Student: The target is a post-transcriptional regulator from Bacillota.

Target sequence: MTKEEIWEMTLPRYLRNDIEAYVKGVEENSSLLDCLWGEVYGSINSALYSYVISDEQARFLRKKYLGINLEDDEHVD

Starting minibinder: SKEEEEAFRQAIAEVVQIVESGEYTAEELAKILESRFGSVFAQSEELAAELKKQLEFAKAAGGDPEIVRIAFKIVLGKTVDAFIELKRQQ

Predicted structure:
Amino acid sequence: MTKEEIWEMTLPRYLRNDIEAYVKGVEENSSLLDCLWGEVYGSINSALYSYVISDEQARFLRKKYLGINLEDDEHVD
Amino acid sequence: SKEEEEAFRQAIAEVVQIVESGEYTAEELAKILESRFGSVFAQSEELAAELKKQLEFAKAAGGDPEIVRIAFKIVLGKTVDAFIELKRQQ
Repeated sequence: MTKEEIWEMTLPRYLRNDIEAYVKGVEENSSLLDCLWGEVYGSINSALYSYVISDEQARFLRKKYLGINLEDDEHVD
Repeated sequence: SKEEEEAFRQAIAEVVQIVESGEYTAEELAKILESRFGSVFAQSEELAAELKKQLEFAKAAGGDPEIVRIAFKIVLGKTVDAFIELKRQQ
């Protein structure tokens, strides 16, 4: 369907696991949501810096799952 | 230097897998972070304080493996931020 679906299938397992845990926490209204959010953020940083994911992938994941809008720094491309 | 940056990248890749494994206690993970990233922790008081805070959080949770993993992935991600910032200041 989309390249985003392909990207998410190719993410490192630890990052996919962290995203799944956060999504589940949202669905279950977990008391740990802030921590689960931080875990996803940390794993995106680790994957990006170790060259496992690209800048584009990191921006996509931050926006989709964490609500971080990087366009605040870039305005409009 | 390039050698320093490459060593840091490799350590990040290795430690994220160590944290994900679930095989280590919070105390063991803290020692691993201090061993692998000691220079970054020495140069960033904020990062060192974060490690202490997350270690206390994990201990307060009775060492629950899921909480330990969460806590140390937060610290590891902030370790990356701190390294990048130190490099930009150089």

Tutor: All structures and binding outcomes here are computed predictions, not measurements.

Student: Binder Lys73 forms salt bridges with target Asp18 and Glu39. Is swapping lysine 73 to glutamate likely to hurt?

Tutor: Yes, it likely hurts badly. No reliable binding arrangement emerges, probably because glutamate brings negative charge to an acidic patch.

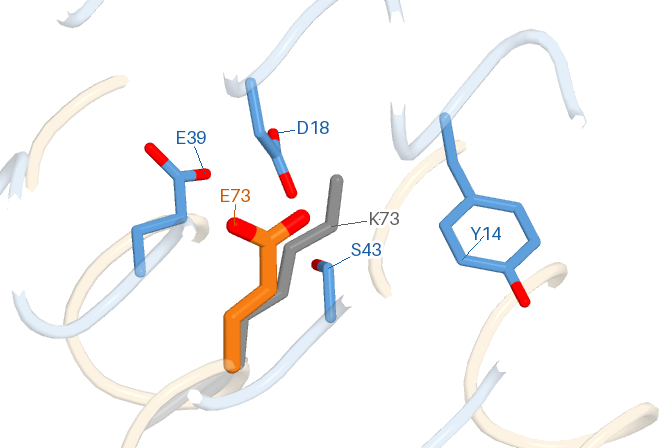
Lysine 73 to glutamate, overlaid on the earlier complex near target Asp18 and Glu39, with the old side chain gray, the new orange and target residues blue. Here and below, any dashes link polar atoms that lie close in one sampled model; only those that persist from model to model count as bonds in the text.

Student: Binder Gln17 grazes target Tyr14. Is glutamine 17 to alanine worth pursuing?

Tutor: Not for binding, which is predicted to stay about the same. Alanine loses that apparently dispensable touch, while binder Lys73 gains a hydrogen bond to target Ser43. The starting design remains the current lead.

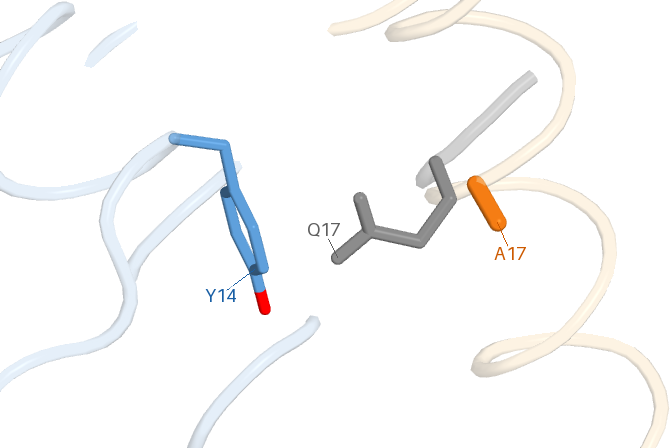
Glutamine 17 to alanine, beside target Tyr14.

Student: Binder Arg9 rests against target Tyr51. Is arginine 9 to proline favourable or unfavourable?

Tutor: Strongly favourable in the predictions, so this becomes the current lead. Proline keeps the Tyr51 contact. Binder Lys73, Ile74 and Asp81 gain contacts with target Ser43, Cys35 and Tyr41 respectively, while binder Phe83 leaves target Tyr49. Proline often disrupts helices, but here its compact ring may help the binder settle.

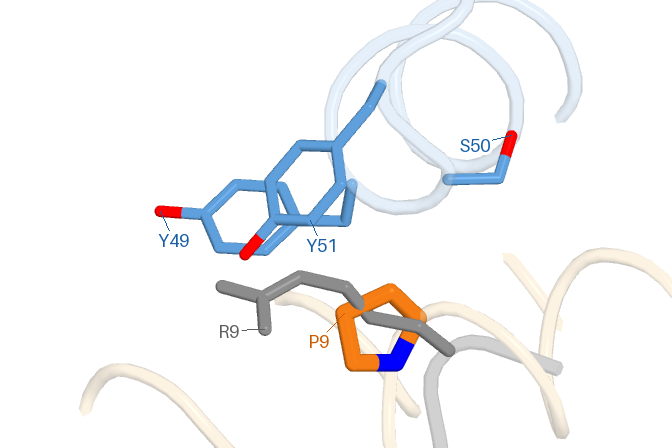
Arginine 9 to proline, near target Tyr49, Ser50 and Tyr51.

Student: Binder Pro9 meets target Tyr51, Gly77's backbone hydrogen-bonds to target Asn45, and Ile84 touches target Tyr49. Do proline 9 to valine, glycine 77 to proline and isoleucine 84 to arginine affect binding?

Tutor: They seem to: predicted binding weakens sharply, with no dependable complex. Proline might distort helix 4 at that backbone bond, though this round cannot separate the swaps.

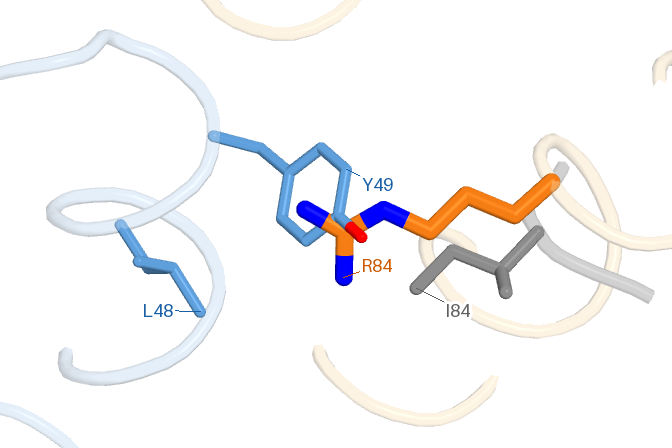
Isoleucine 84 to arginine, overlaid on the earlier complex near target Leu48 and Tyr49.

Student: Do alanine 49 to glutamate, lysine 52 to methionine and phenylalanine 83 to tyrosine weaken or strengthen the grip? None of these binder residues steadily touches the target.

Tutor: They strengthen the predicted grip, and all three join the current lead. The new side chains make no lasting contact either, so contacts don't explain the gain.

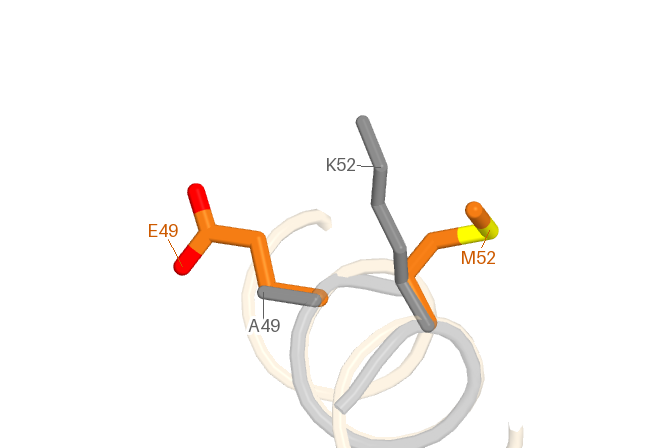
Alanine 49 to glutamate and lysine 52 to methionine, with no target residue close enough to draw.

Student: Binder Lys73 engages target Asp18, Glu39 and Ser43, Asp81 hydrogen-bonds to target Tyr41 and Asn45, and Ile84 meets target Tyr49. Would lysine 73 to threonine, aspartate 81 to leucine and isoleucine 84 to tyrosine hurt?

Tutor: Yes, a large loss is predicted. The binder sits differently, with Thr73 on target Pro12, Leu81 on target Trp7, and Tyr84 on target Lys3 and Ile6. The lost polar contacts probably help specify where it docks.

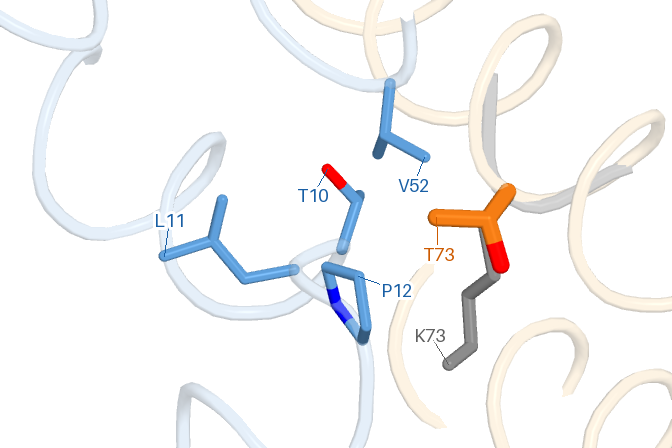
Lysine 73 to threonine, with the old binder overlaid on the new arrangement near target Leu11 and Pro12.

Student: Binder Ile12 lies against target Ser46 and Ser50, Val16 against target Tyr14, and Asp81 against target Tyr41 and Asn45. Are isoleucine 12 to tyrosine, valine 16 to phenylalanine and aspartate 81 to glutamine worth pursuing?

Tutor: No, predicted binding is far worse, without a convincing fit. The aromatic rings may crowd helix 1 against the target, and glutamine may not reproduce aspartate's hydrogen bonds.

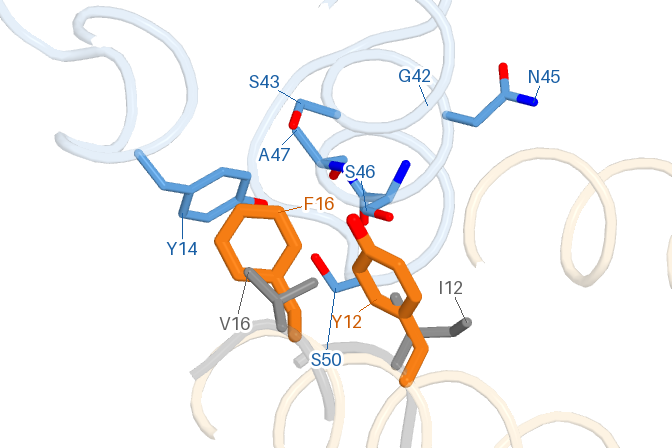
Isoleucine 12 to tyrosine and valine 16 to phenylalanine, overlaid on the earlier complex near target Tyr14, Ser46 and Ser50.

Student: Are proline 9 to serine, isoleucine 12 to histidine and lysine 73 to glutamine favourable? Binder Pro9 and Ile12 together cover target Ser46, Ser50 and Tyr51, while Lys73 pairs with target Asp18.

Tutor: Very unfavourable, by prediction. The binder finds no clear placement, plausibly because it gives up both nonpolar packing and a salt bridge.

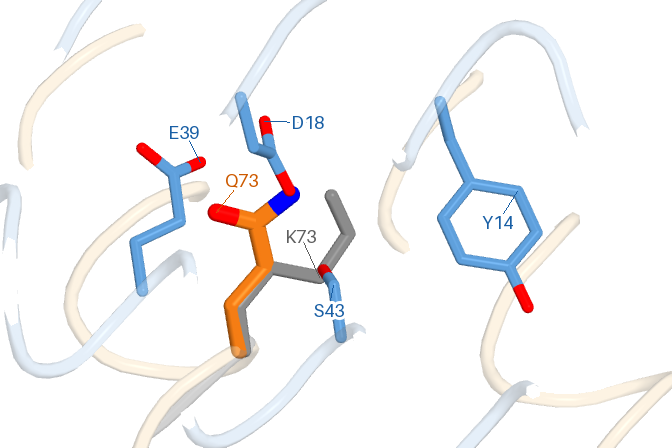
Lysine 73 to glutamine, overlaid on the earlier complex near target Asp18, Glu39 and Ser43.

Student: Binder Ile84 leans on target Tyr49. Does isoleucine 84 to arginine alone affect binding?

Tutor: It seems to: modelled binding weakens. Arginine still touches Tyr49, but its long side chain carries positive charge close to target Arg62, which may repel it.

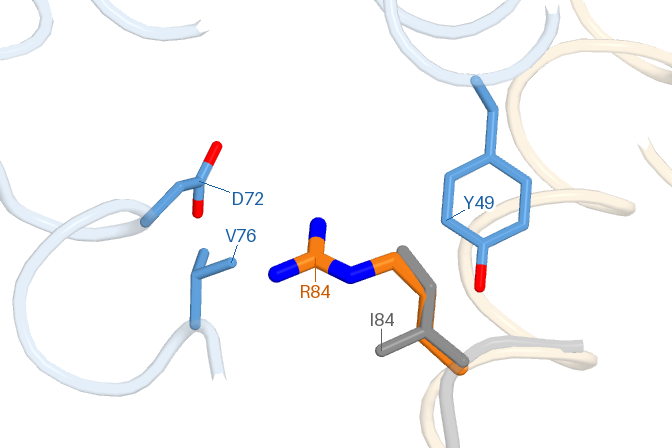
Isoleucine 84 to arginine, near target Tyr49, Asp72 and Val76.

Student: Binder Phe8 brushes target Tyr49, Ile70 contacts target Cys35 and Glu39, and Asp81 bonds to target Tyr41 and Asn45. How do phenylalanine 8 to valine, isoleucine 70 to asparagine and aspartate 81 to threonine change the grip?

Tutor: They weaken it greatly in the predictions, leaving no trustworthy complex. Reduced hydrophobic surface and the missing carboxylate could both contribute.

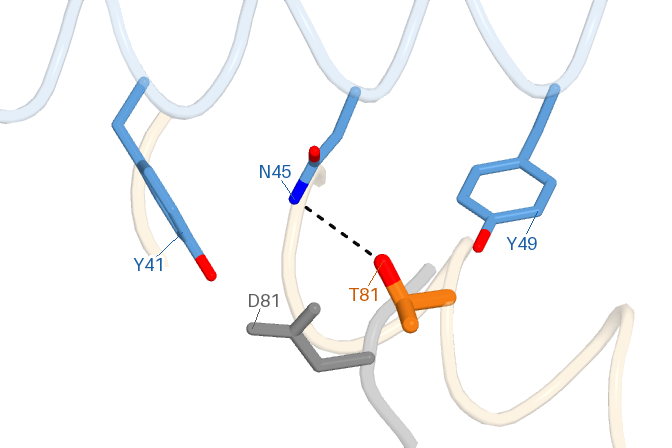
Aspartate 81 to threonine, near target Tyr41, Asn45 and Tyr49.

Student: Would isoleucine 70 to phenylalanine, lysine 73 to tyrosine and valine 80 to histidine hurt? Binder Ile70 and Lys73 both touch target Glu39, and Val80 sits against target Asn45 and Tyr49.

Tutor: Yes, they are expected to hurt severely. No definite docking results; the rings may be too bulky, and tyrosine cannot replace the salt bridge to target Asp18.

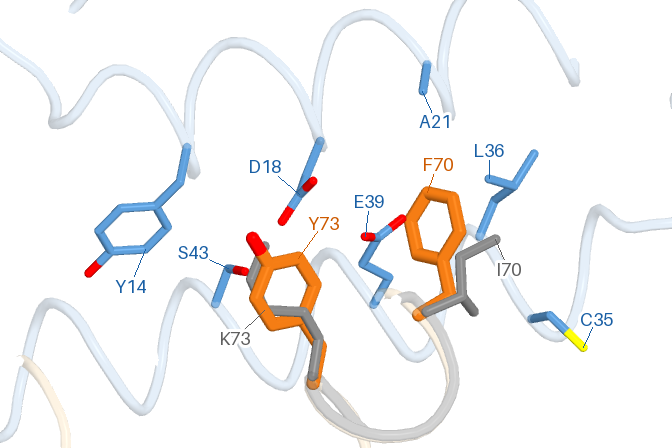
Lysine 73 to tyrosine and isoleucine 70 to phenylalanine, overlaid on the earlier complex near target Asp18, Cys35 and Glu39.

Student: Binder Gln17 still skims target Tyr14. Is glutamine 17 to glutamate worth pursuing?

Tutor: No, this variant is predicted to bind worse. Glutamate makes no steady contact. Since alanine loses the same touch harmlessly, added negative charge facing an acidic target may be responsible.

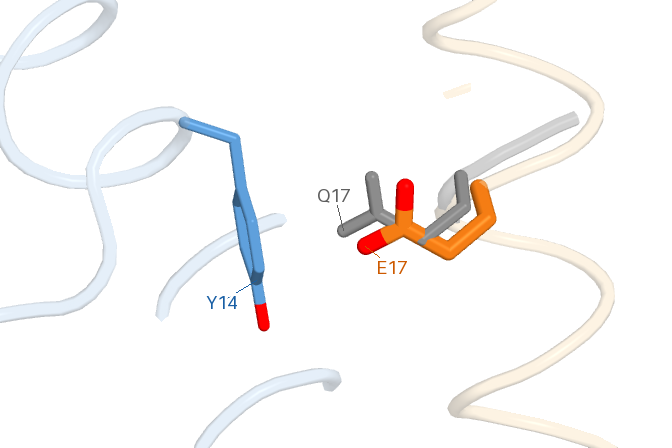
Glutamine 17 to glutamate, beside target Tyr14.

Student: Is glutamine 17 to glutamate favourable alongside threonine 79 to isoleucine and isoleucine 84 to lysine? Binder Gln17 grazes target Tyr14, Thr79 has no regular partner, and Ile84 meets target Tyr49.

Tutor: Favourable, by prediction, and all three enter the current lead. Binder Lys84 keeps the contact with target Tyr49, and binder Tyr83 joins it, while Glu17 and Ile79 make no steady contact. That added packing may outweigh glutamate's cost, but no single swap can take the credit.

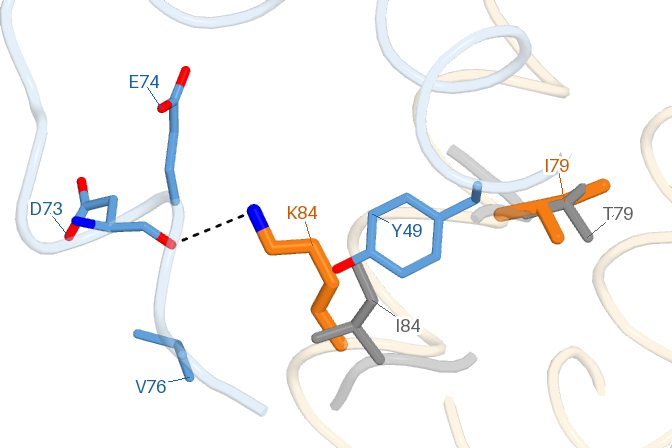
Isoleucine 84 to lysine and threonine 79 to isoleucine, with target Tyr49, Asp73 and Glu74.

Student: Binder Ile67 just reaches target Leu32, Ile74 nestles against target Cys35 and Gly38, and Arg88 has no stable contact. Do isoleucine 67 to asparagine, isoleucine 74 to arginine and arginine 88 to methionine affect binding?

Tutor: They seem to: computed binding falls steeply, and the placement becomes uncertain. A long, charged arginine probably fits poorly against target Gly38, though the other swaps may contribute.

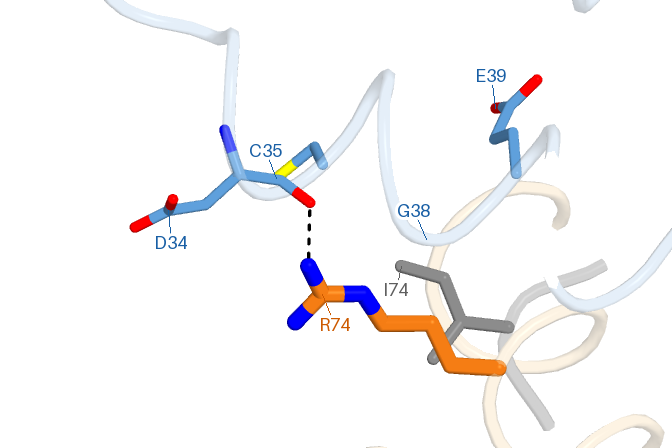
Isoleucine 74 to arginine, near target Cys35 and Gly38.

Student: Do isoleucine 12 to alanine, glutamate 20 to valine and isoleucine 74 to asparagine weaken or strengthen the grip? Binder Ile12 covers target Ser46 and Ser50, Glu20 touches target Tyr14 near Asp18, and Ile74 covers target Cys35 and Gly38.

Tutor: They weaken the predicted grip drastically, with no settled complex. Any relief of repulsion from target Asp18 seems outweighed, perhaps by losing the isoleucines' packing.

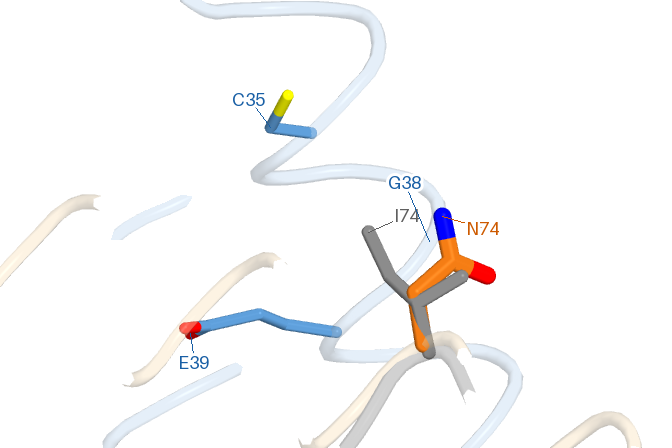
Isoleucine 74 to asparagine, near target Cys35, Gly38 and Glu39.

Student: Would isoleucine 12 to valine, lysine 73 to arginine and lysine 84 to glutamine hurt? The old residues meet, respectively, the target's Ser46 and Ser50, its Asp18 patch and its Tyr49.

Tutor: Yes, predicted binding is far worse. Binder Arg73 keeps the salt bridge and adds target Tyr14, and Gln84 retains target Tyr49. However, the binder shifts, its Val12 misses target Ser50, and its Glu20 leaves target Tyr14. Even conservative swaps may together disturb the fit.

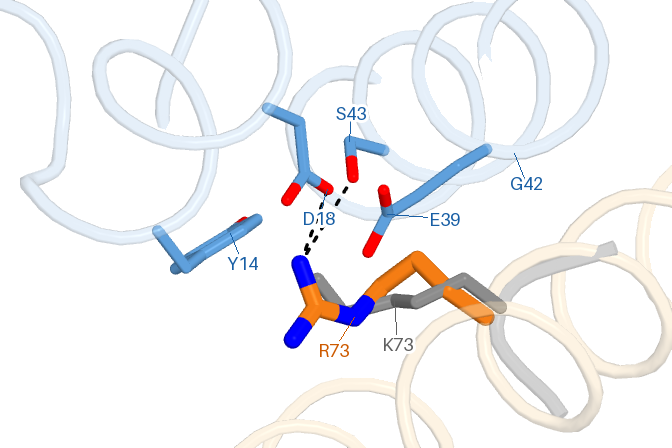
Lysine 73 to arginine, near target Tyr14, Asp18, Glu39 and Ser43.

Student: Binder Ser21 lacks a steady partner, while Tyr83 and Lys84 share target Tyr49. Are serine 21 to threonine, tyrosine 83 to phenylalanine and lysine 84 to glutamate worth pursuing?

Tutor: No, much weaker binding is expected. Binder Glu84 touches and hydrogen-bonds to target Tyr49, but Phe83 loses its contact and Thr21 gains none. Lost aromatic packing or the charge reversal could be responsible.

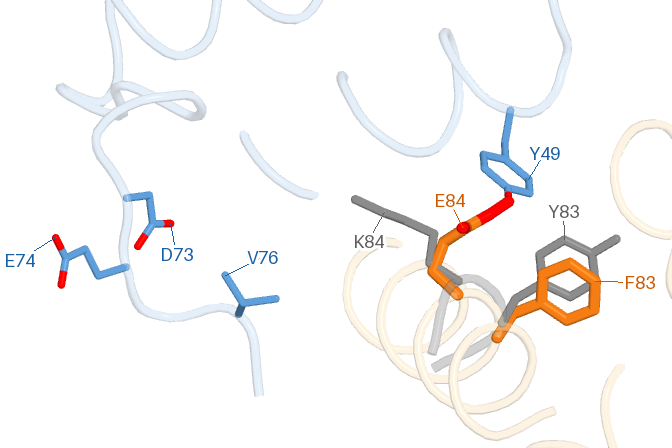
Lysine 84 to glutamate and tyrosine 83 to phenylalanine, with target Tyr49, Asp73 and Glu74.

Student: Binder Val16 touches target Tyr14, Phe57 meets target Cys35, and Ile74 covers target Cys35 and Gly38. Are valine 16 to tyrosine, phenylalanine 57 to arginine and isoleucine 74 to alanine favourable?

Tutor: Highly unfavourable in the predictions, with no credible arrangement. Tyrosine may crowd target Tyr14, while the other swaps may strip hydrophobic cover from target Cys35.

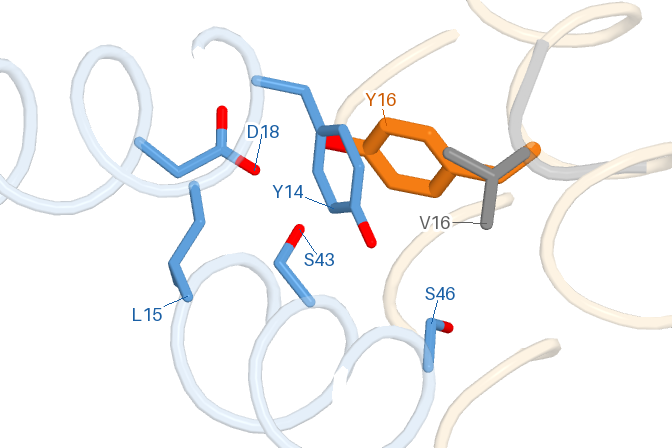
Valine 16 to tyrosine, overlaid on the earlier complex near target Tyr14, Ser43 and Ser46.

Student: Which design is best overall?

Tutor: The one carrying Pro9, Glu17, Glu49, Met52, Ile79, Tyr83 and Lys84, predicted to bind far better than the start.

Its sequence: SKEEEEAFPQAIAEVVEIVESGEYTAEELAKILESRFGSVFAQSEELAEELMKQLEFAKAAGGDPEIVRIAFKIVLGKIVDAYKELKRQQ

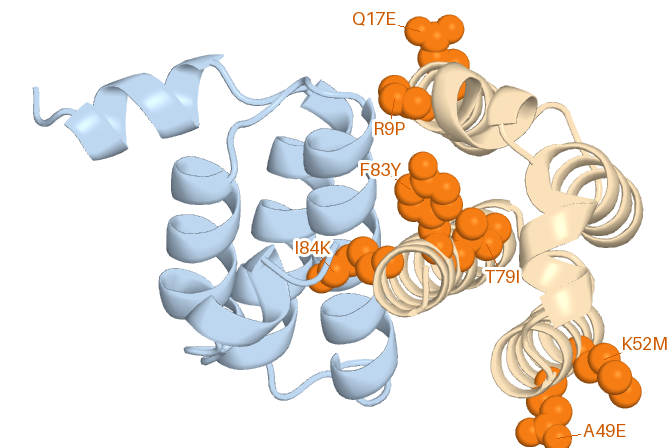
The final complex, with the target pale blue, the binder pale orange and side chains differing from the start as orange spheres.

Student: What does this target want from a binder?

Tutor: Along binder helix 4, the predictions favour lysine at 73 for target Asp18 and Ser43, arginine at 69 for target Glu39, and aspartate at 81 for target Tyr41 and Asn45, with glycine at 77 offering its backbone. Hydrophobic binder Phe57, Ile70 and Ile74 cover target Cys35, while binder Phe8, Val80, Tyr83 and Lys84 surround target Tyr49. On binder helix 1, modest nonpolar side chains suit: Pro9 against target Tyr51, Ile12 against target Ser46 and Ser50, and Val16 against target Tyr14.

Single swaps argue against glutamate at binder position 73, arginine at 9 or 84, and glutamate at 17 on its own. Combined swaps suggest, less certainly, avoiding bulky rings at 12, 16 and 70, polar residues at 70 and 74, and replacement of Asp81.